Substitutions in a nanobody against a DUF2283 domain-containing protein

The target was a DUF2283 domain-containing protein from Methanobacteriaceae.

Target sequence: MTITNSIEWEYDINGDSMFINEMEPYEYKESIEITDDIILDLDVNNKVVALEILDVSEVFGIEKKYIEQYLESIEADIITTDKLISIKALFTFSLDDESVPKVLDETTENDMGLLIPKTHLTTPAYAK

Starting nanobody, numbered sequentially along the chain: QVQLVEYGGGSVQAGGYLRLSCVASGSTLNIHRMGWYRQAPGKERELVASILSSGSAKYADSVKGRFTISRDNAKNTVYLQMNSLKPEDTAVYYCAAYVRGYGFITYWGQGTQVTVSS

Here is the predicted structure of the unmutated complex.
Amino acid sequence: MTITNSIEWEYDINGDSMFINEMEPYEYKESIEITDDIILDLDVNNKVVALEILDVSEVFGIEKKYIEQYLESIEADIITTDKLISIKALFTFSLDDESVPKVLDETTENDMGLLIPKTHLTTPAYAK
Amino acid sequence: QVQLVEYGGGSVQAGGYLRLSCVASGSTLNIHRMGWYRQAPGKERELVASILSSGSAKYADSVKGRFTISRDNAKNTVYLQMNSLKPEDTAVYYCAAYVRGYGFITYWGQGTQVTVSS
Repeated sequence: MTITNSIEWEYDINGDSMFINEMEPYEYKESIEITDDIILDLDVNNKVVALEILDVSEVFGIEKKYIEQYLESIEADIITTDKLISIKALFTFSLDDESVPKVLDETTENDMGLLIPKTHLTTPAYAK
Repeated sequence: QVQLVEYGGGSVQAGGYLRLSCVASGSTLNIHRMGWYRQAPGKERELVASILSSGSAKYADSVKGRFTISRDNAKNTVYLQMNSLKPEDTAVYYCAAYVRGYGFITYWGQGTQVTVSS
């Protein structure tokens, strides 16, 4: 069973970081580092409620000044087994009237054996 | 509320070193990421280094190999060891704490001056 959450995002150009969080209020519990650049936040029920990306311009190969202006949508799937935590995310940028996809596809070990519901994060439909 | 106080700023000659520290206090328990920014006159504030509660650290290219960020989670304190200082490192250095809850809030210290003379 997949939990689907609408998200909002904010880009900090000075820190080159992006924070993406569920729009509905939640009670933060802890973070999981998928990579040095990708951090997930869990709520008190082990539900994925936020995603943080560091070094955003390097991760996407897009200059900092264009990231906030051109990012149109985010979709992410978080899938967990007893051994692995995986994130597959699609960031869609509108550059020169072209839709430019940027994909994050990362997996780390589930060392703690966390029971995280399968989760789909998406920017609100109104944005389309 | 989180309050940040920086220590250790000052004046040194090029090639010297300084160690900054920043103590976070208040009701916040979950400071997942802390960092140091700097701002020179007439320039934008820029990230110098940041560090996660795990100890994972990131650095601006201009300071890699010369600066080291570290933290003491029990004391909510972040440190910046600045070695091989150059005149271009002259700036006001600001401590930042990224507090998670619903969304996140960034708290800033008032800054400490670092001056590196030739």

All structures and binding outcomes described here were computed predictions, not measurements.

1. Tyr102Lys, in CDR3, was predicted to impair binding relative to the starting design. The tyrosine had lain against the target loop residues Met23, Pro25 and Tyr26 and hydrogen-bonded to the Met23 backbone. Lysine only grazed target Tyr26. A flexible, charged chain was probably a poor replacement for a flat ring resting on this loop. The starting sequence remained the working design.

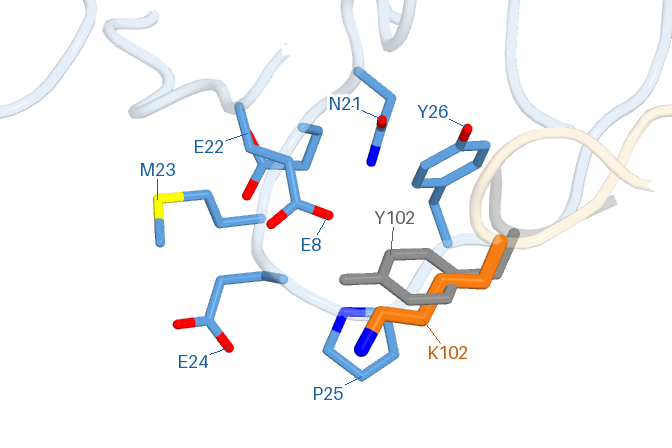
Tyr102Lys beside target Met23, Pro25 and Tyr26, with the old side chain in gray, the new one in orange and target residues in blue. Throughout, dashed lines are the polar contacts of just the one model drawn; only those that persist from model to model count as bonds in the text.

2. The CDR2 variant Ser54Val was predicted to bind more weakly. Serine had hydrogen-bonded to target Glu33, whereas valine, which has no hydroxyl, made no lasting contact. Binder Ser56 picked up a bond to target Glu33, but other contacts fell away, including that of binder Leu52 with the same glutamate. The rearrangement apparently did not make up for the serine, and the substitution was dropped.

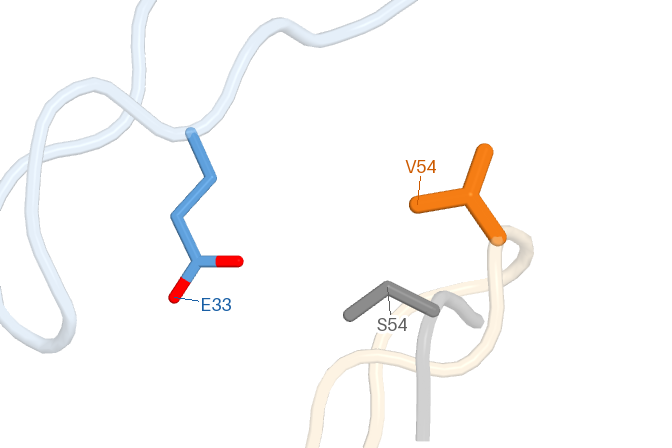
Ser54Val next to target Glu33.

3. Ser54Asp was predicted to be severely damaging. The aspartate had no stable partner, and the nanobody shifted on the target. Binder Arg33 exchanged its salt bridge with target Glu52 for bridges to Asp37 and Asp55, while framework Tyr37 left target Asn14. Repulsion between the new carboxylate and target Glu33 was a likely cause, and would explain why this was more costly than simply removing the hydroxyl. Ser54 was retained.

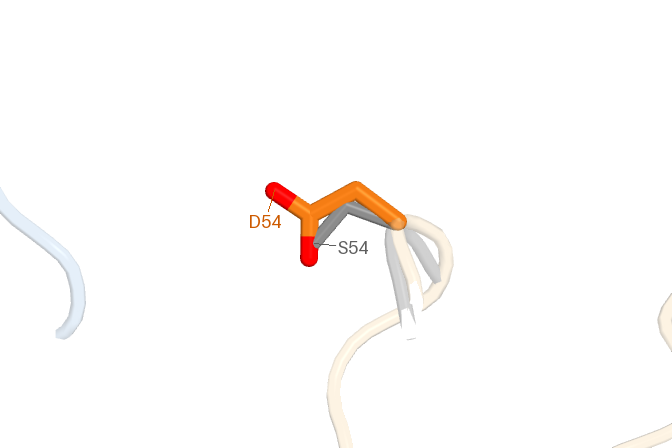
Ser54Asp, with the earlier binder superimposed on the new pose.

4. With Ser54Gly, binding was predicted to weaken. The hydrogen bond to target Glu33 gave way to a marginal contact. Since glycine adds neither bulk nor charge, the result suggested that the serine hydroxyl was useful in itself, although extra loop flexibility may also have mattered. The working design was unchanged.

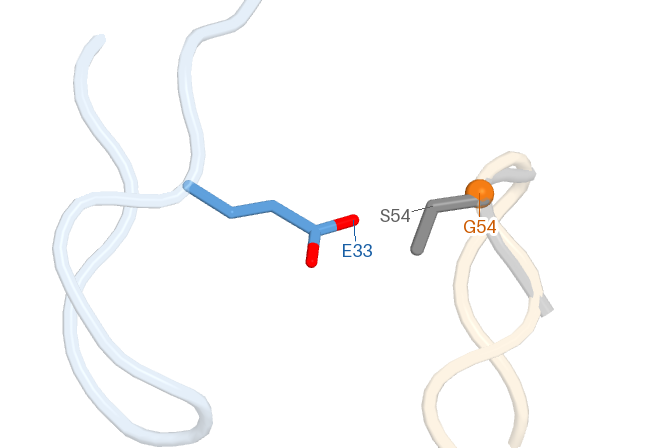
Ser54Gly beside target Glu33.

5. Arg33Lys/Ser54Gly/Tyr102Leu, with one substitution in each CDR, was predicted to impair binding. Binder Arg33 had paired with target Glu52 and rested against Leu54; in a shifted pose, the lysine paired with target Asp55 instead. Neither Gly54 nor Leu102 held a consistent contact. Binder Tyr98 reached target Glu52 and Leu54, but framework Tyr37 came away from target Asn14 and Gly15. Ser54Gly had been unfavorable alone, and the effects of the other two substitutions could not be separated. None was kept.

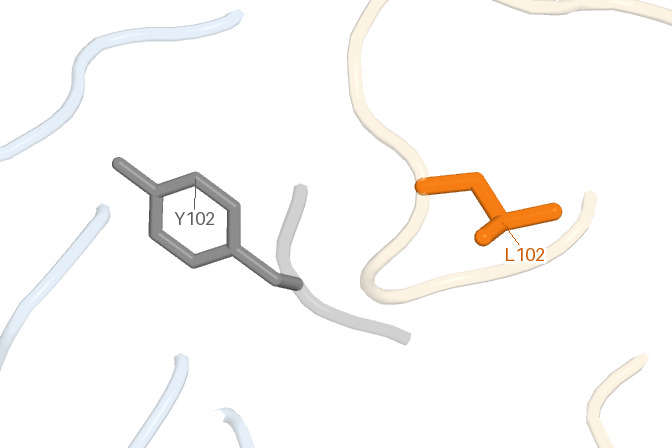
Tyr102Leu, with the earlier binder overlaid on the new pose.

6. Tyr102Trp was predicted to impair binding greatly. The variant could not be placed reliably on the target, so there were no new contacts to interpret. Tryptophan is aromatic but larger than tyrosine and lacks its hydroxyl, so it may have been unable to reproduce the fit against target Met23, Pro25 and Tyr26. Tyr102 stayed.

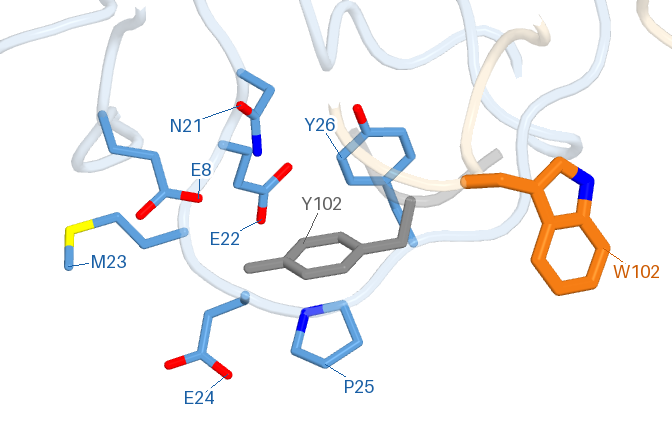
Tyr102Trp laid onto the earlier design's pose, near target Met23, Pro25 and Tyr26.

7. Ser53His, in CDR2, was predicted to improve binding. Serine had made no persistent contact, and histidine itself only brushed target Glu33. That glutamate, however, gained hydrogen bonds from binder His32 and from the backbone of binder Ser54. The benefit therefore seemed indirect, perhaps arising from a loop conformation that presented neighboring donors better to the carboxylate. This variant became the working design.

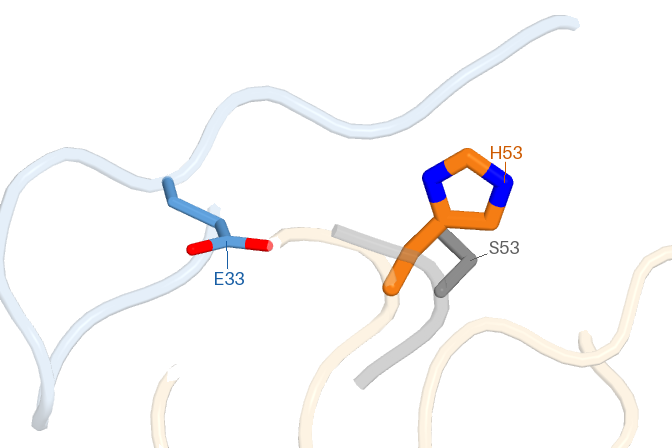
Ser53His alongside target Glu33.

8. His32Asn/Phe104Arg/Thr106Glu was predicted to be advantageous. In CDR1, His32 had contacted target Ser31, Glu33 and Ile39, whereas asparagine only skimmed Ser31. In CDR3, Arg104 preserved the phenylalanine's contact with target Phe19 and added a hydrogen bond to Ser17 and a salt bridge to Glu52. Binder Arg100 also settled against target Phe19 and Glu52. Thr106 had had no regular partner, and its replacement put a negative charge near target Asp12. The added interactions plausibly outweighed that repulsion and the CDR1 losses, but no single substitution could be credited. All three were carried forward.

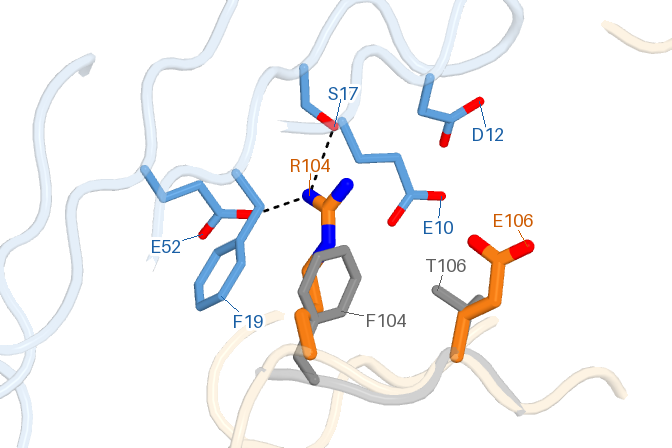
Phe104Arg/Thr106Glu among target Glu10, Asp12, Ser17, Phe19 and Glu52.

9. His53Asn was predicted to be tolerated, with binding essentially unchanged. Like histidine, asparagine made only glancing contact with target Glu33, and binder Lys58 lost its contact with target Asp36 at no evident cost. Whatever position 53 contributed did not appear to require the imidazole ring. The working design kept His53.

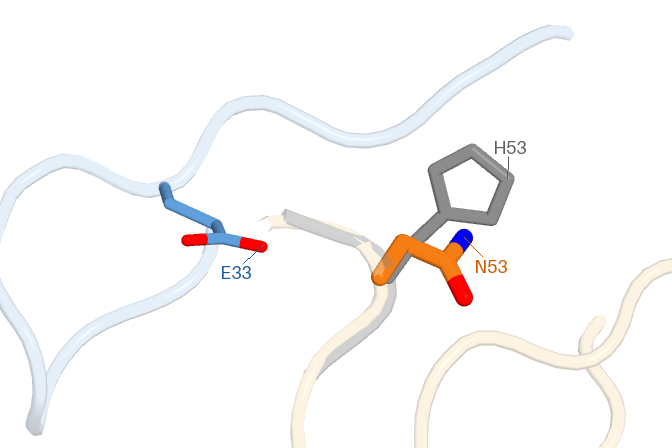
His53Asn near target Glu33.

10. Arg100Lys, in CDR3, left predicted binding about the same. Lysine maintained the salt bridges to target Asp41 and Glu52 and still lay against Phe19 and Tyr28. It no longer packed closely with Glu52, while binder Arg104 gained a salt bridge to target Glu10. A positive charge on a long aliphatic stem seemed to be what suited this mixed acidic and aromatic patch. With no gain from the exchange, Arg100 was retained.

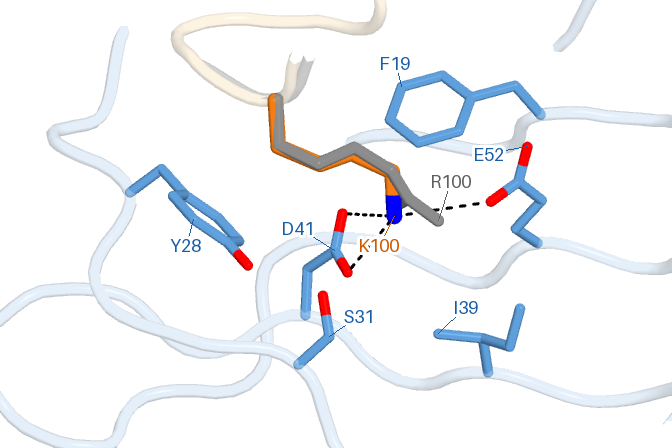
Arg100Lys with target Phe19, Tyr28, Asp41 and Glu52.

11. The CDR1 substitution Asn30Gly was predicted to be neutral. Asparagine had rested against target Tyr28, which glycine scarcely reached, and binder Arg100 lost its contact with target Phe19. These contacts apparently contributed little overall. The substitution was not adopted.

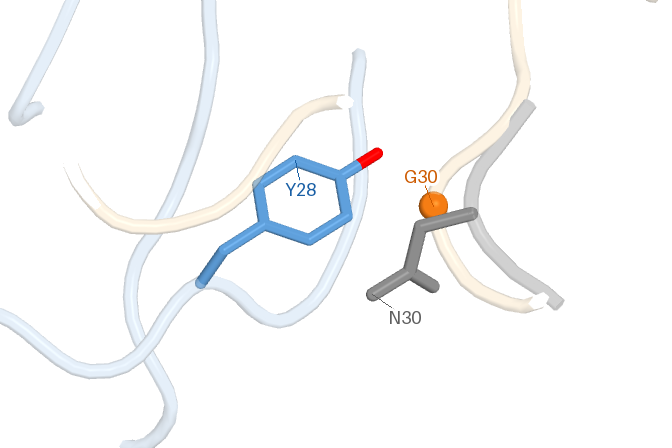
Asn30Gly next to target Tyr28.

12. The Arg104Ile variant was predicted to bind more tightly. Isoleucine stayed against target Phe19 but gave up the hydrogen bond to Ser17 and the salt bridge to Glu52. Elsewhere, binder Leu52 reached target Leu54, and the backbone of binder His53 bonded to target Glu33. Binder Arg100 traded its packing against target Phe19 and Glu52 for a hydrogen bond to Ser31. Because target Glu52 was already paired with binder Arg33 and Arg100, another arginine may have been redundant, and a smaller, uncharged residue may have let the rest of the interface settle. Ile104 entered the working design.

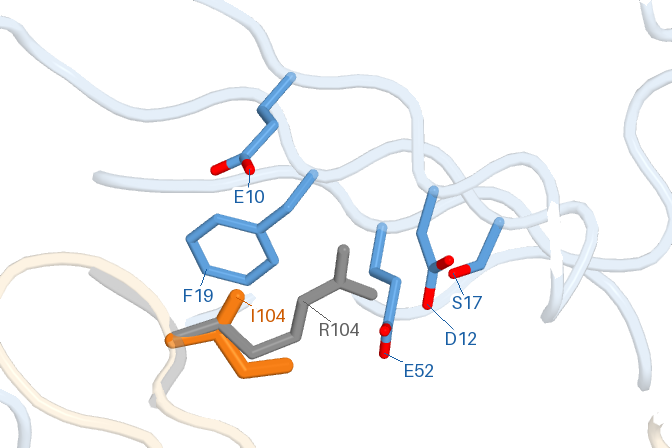
Arg104Ile facing target Ser17, Phe19 and Glu52.

13. His53Ser/Ile104Arg/Ile105Thr was predicted to be damaging. Arg104 formed salt bridges to target Glu10 and Glu52 and a hydrogen bond to Ser17. However, the backbone bonds from binder positions 53 and 54 to target Glu33 disappeared, as did the contact of binder Leu52 with target Leu54. Neither residue at binder position 105 engaged the target consistently. The result fitted the reversal of the gains in variants 7 and 12, though an effect of Thr105 could not be excluded. The variant was set aside.

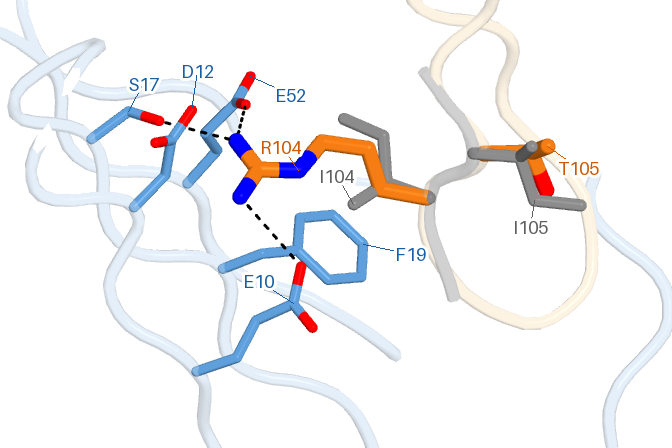
Ile104Arg/Ile105Thr with target Glu10, Ser17, Phe19 and Glu52.

14. Lys58His/Tyr102Phe/Gly103Phe was predicted to bind far more weakly. No dependable model of the complex emerged, leaving only the former contacts as a guide. In CDR2, Lys58 had formed salt bridges to target Asp37 and Asp55, which a shorter, mostly neutral histidine would struggle to maintain. Phe102 lacked the hydroxyl that presumably bonded to the target Met23 backbone. Gly103 had made a backbone hydrogen bond to target Tyr26, and a bulky ring there could have distorted CDR3. Any of these might have been responsible, and none was carried forward.

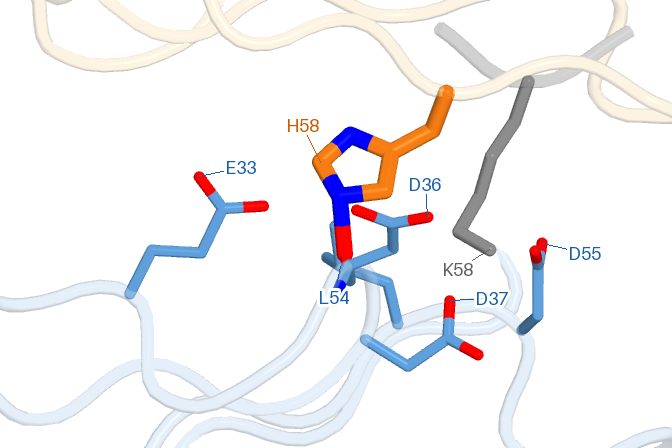
Lys58His near target Asp36, Asp37, Leu54 and Asp55.

15. For Leu52Thr, in CDR2, the prediction was a large loss of binding. Leucine had nestled against target Glu33, Ile39 and Leu54, and the threonine variant yielded no trustworthy binding orientation. A shorter, more polar side chain probably could not cover the hydrophobic patch formed by target Ile39 and Leu54, which suggested that the leucine served as an anchor. It was kept.

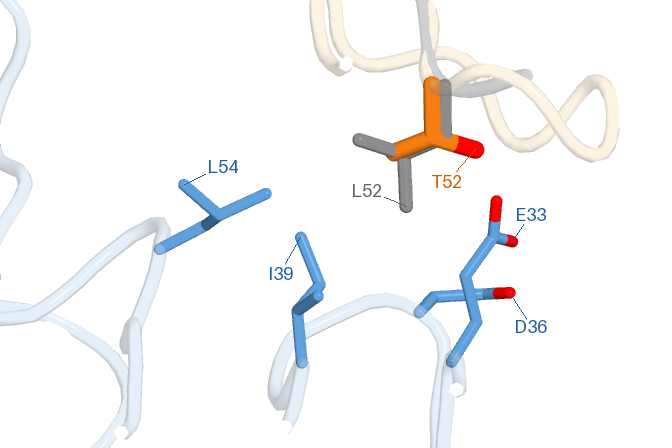
Leu52Thr laid onto the earlier design's pose, beside target Glu33, Asp36, Ile39 and Leu54.

16. Ile104Gln was predicted to be tolerated, with no clear gain or loss. Glutamine remained against target Phe19 and added a hydrogen bond to Glu52. Binder Asn32 bonded to target Ser31 and binder Arg100 regained contact with Phe19, while the backbone bonds from binder His53 to target Glu33 and from binder Gly101 to target Tyr26 were lost. These changes seemed to balance, implying that position 104 did not have to be strictly hydrophobic. Ile104 remained in the working design.

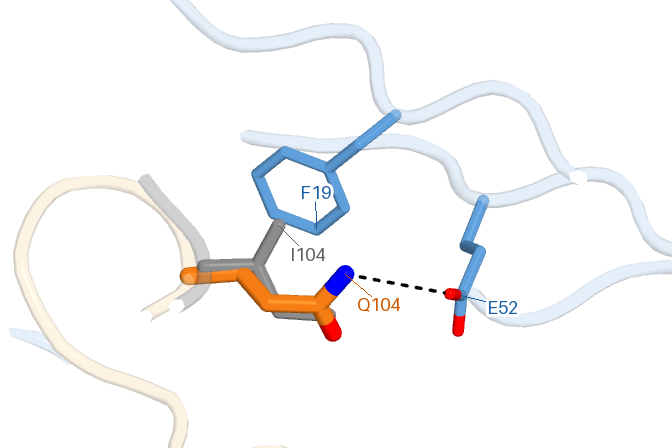
Ile104Gln beside target Phe19 and Glu52.

The best design overall was variant 12, which differed from the start by His32Asn/Ser53His/Phe104Ile/Thr106Glu. It was predicted to bind far more tightly than the starting nanobody, and its interface was modelled with confidence.

Final sequence: QVQLVEYGGGSVQAGGYLRLSCVASGSTLNINRMGWYRQAPGKERELVASILHSGSAKYADSVKGRFTISRDNAKNTVYLQMNSLKPEDTAVYYCAAYVRGYGIIEYWGQGTQVTVSS

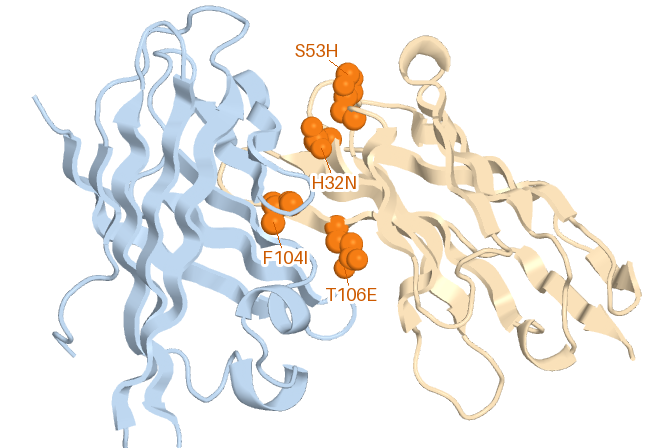
The whole final complex, with the target in pale blue, the binder in pale orange and the side chains that differ from the start as orange spheres.

Taken together, the predictions favored a binder that met this acidic surface with well-placed positive charges and hydrogen-bond donors around a hydrophobic anchor. In CDR2, they favored leucine at 52, covering target Ile39 and Leu54, and serine at 54, bonding to target Glu33. Histidine at 53 was preferred to serine, and asparagine did about as well as histidine. In CDR3, tyrosine at 102 suited the target loop from Met23 to Tyr26 better than lysine or tryptophan. Position 100 accepted either arginine or lysine opposite target Asp41 and Glu52. Position 104 did best with a medium-sized, uncharged residue, isoleucine or glutamine, against target Phe19, although neither was compared directly with the original phenylalanine.

The modelled interface also retained binder Arg33 paired with target Glu52, binder Lys58 with target Asp37 and Asp55, and the binder Gly103 backbone with target Tyr26. These positions were changed only in combinations, so their individual importance remained uncertain, as did the value of binder Asn32 and Glu106. Binder Asn30 could lose its side chain with little predicted effect.

Among single substitutions, the predictions argued most strongly against an acidic residue at binder position 54, a small polar one at 52 and tryptophan at 102. They also cautioned against adding positive charge merely because the target is acidic: arginine at 104 formed salt bridges that isoleucine could not, yet isoleucine was predicted to bind more tightly.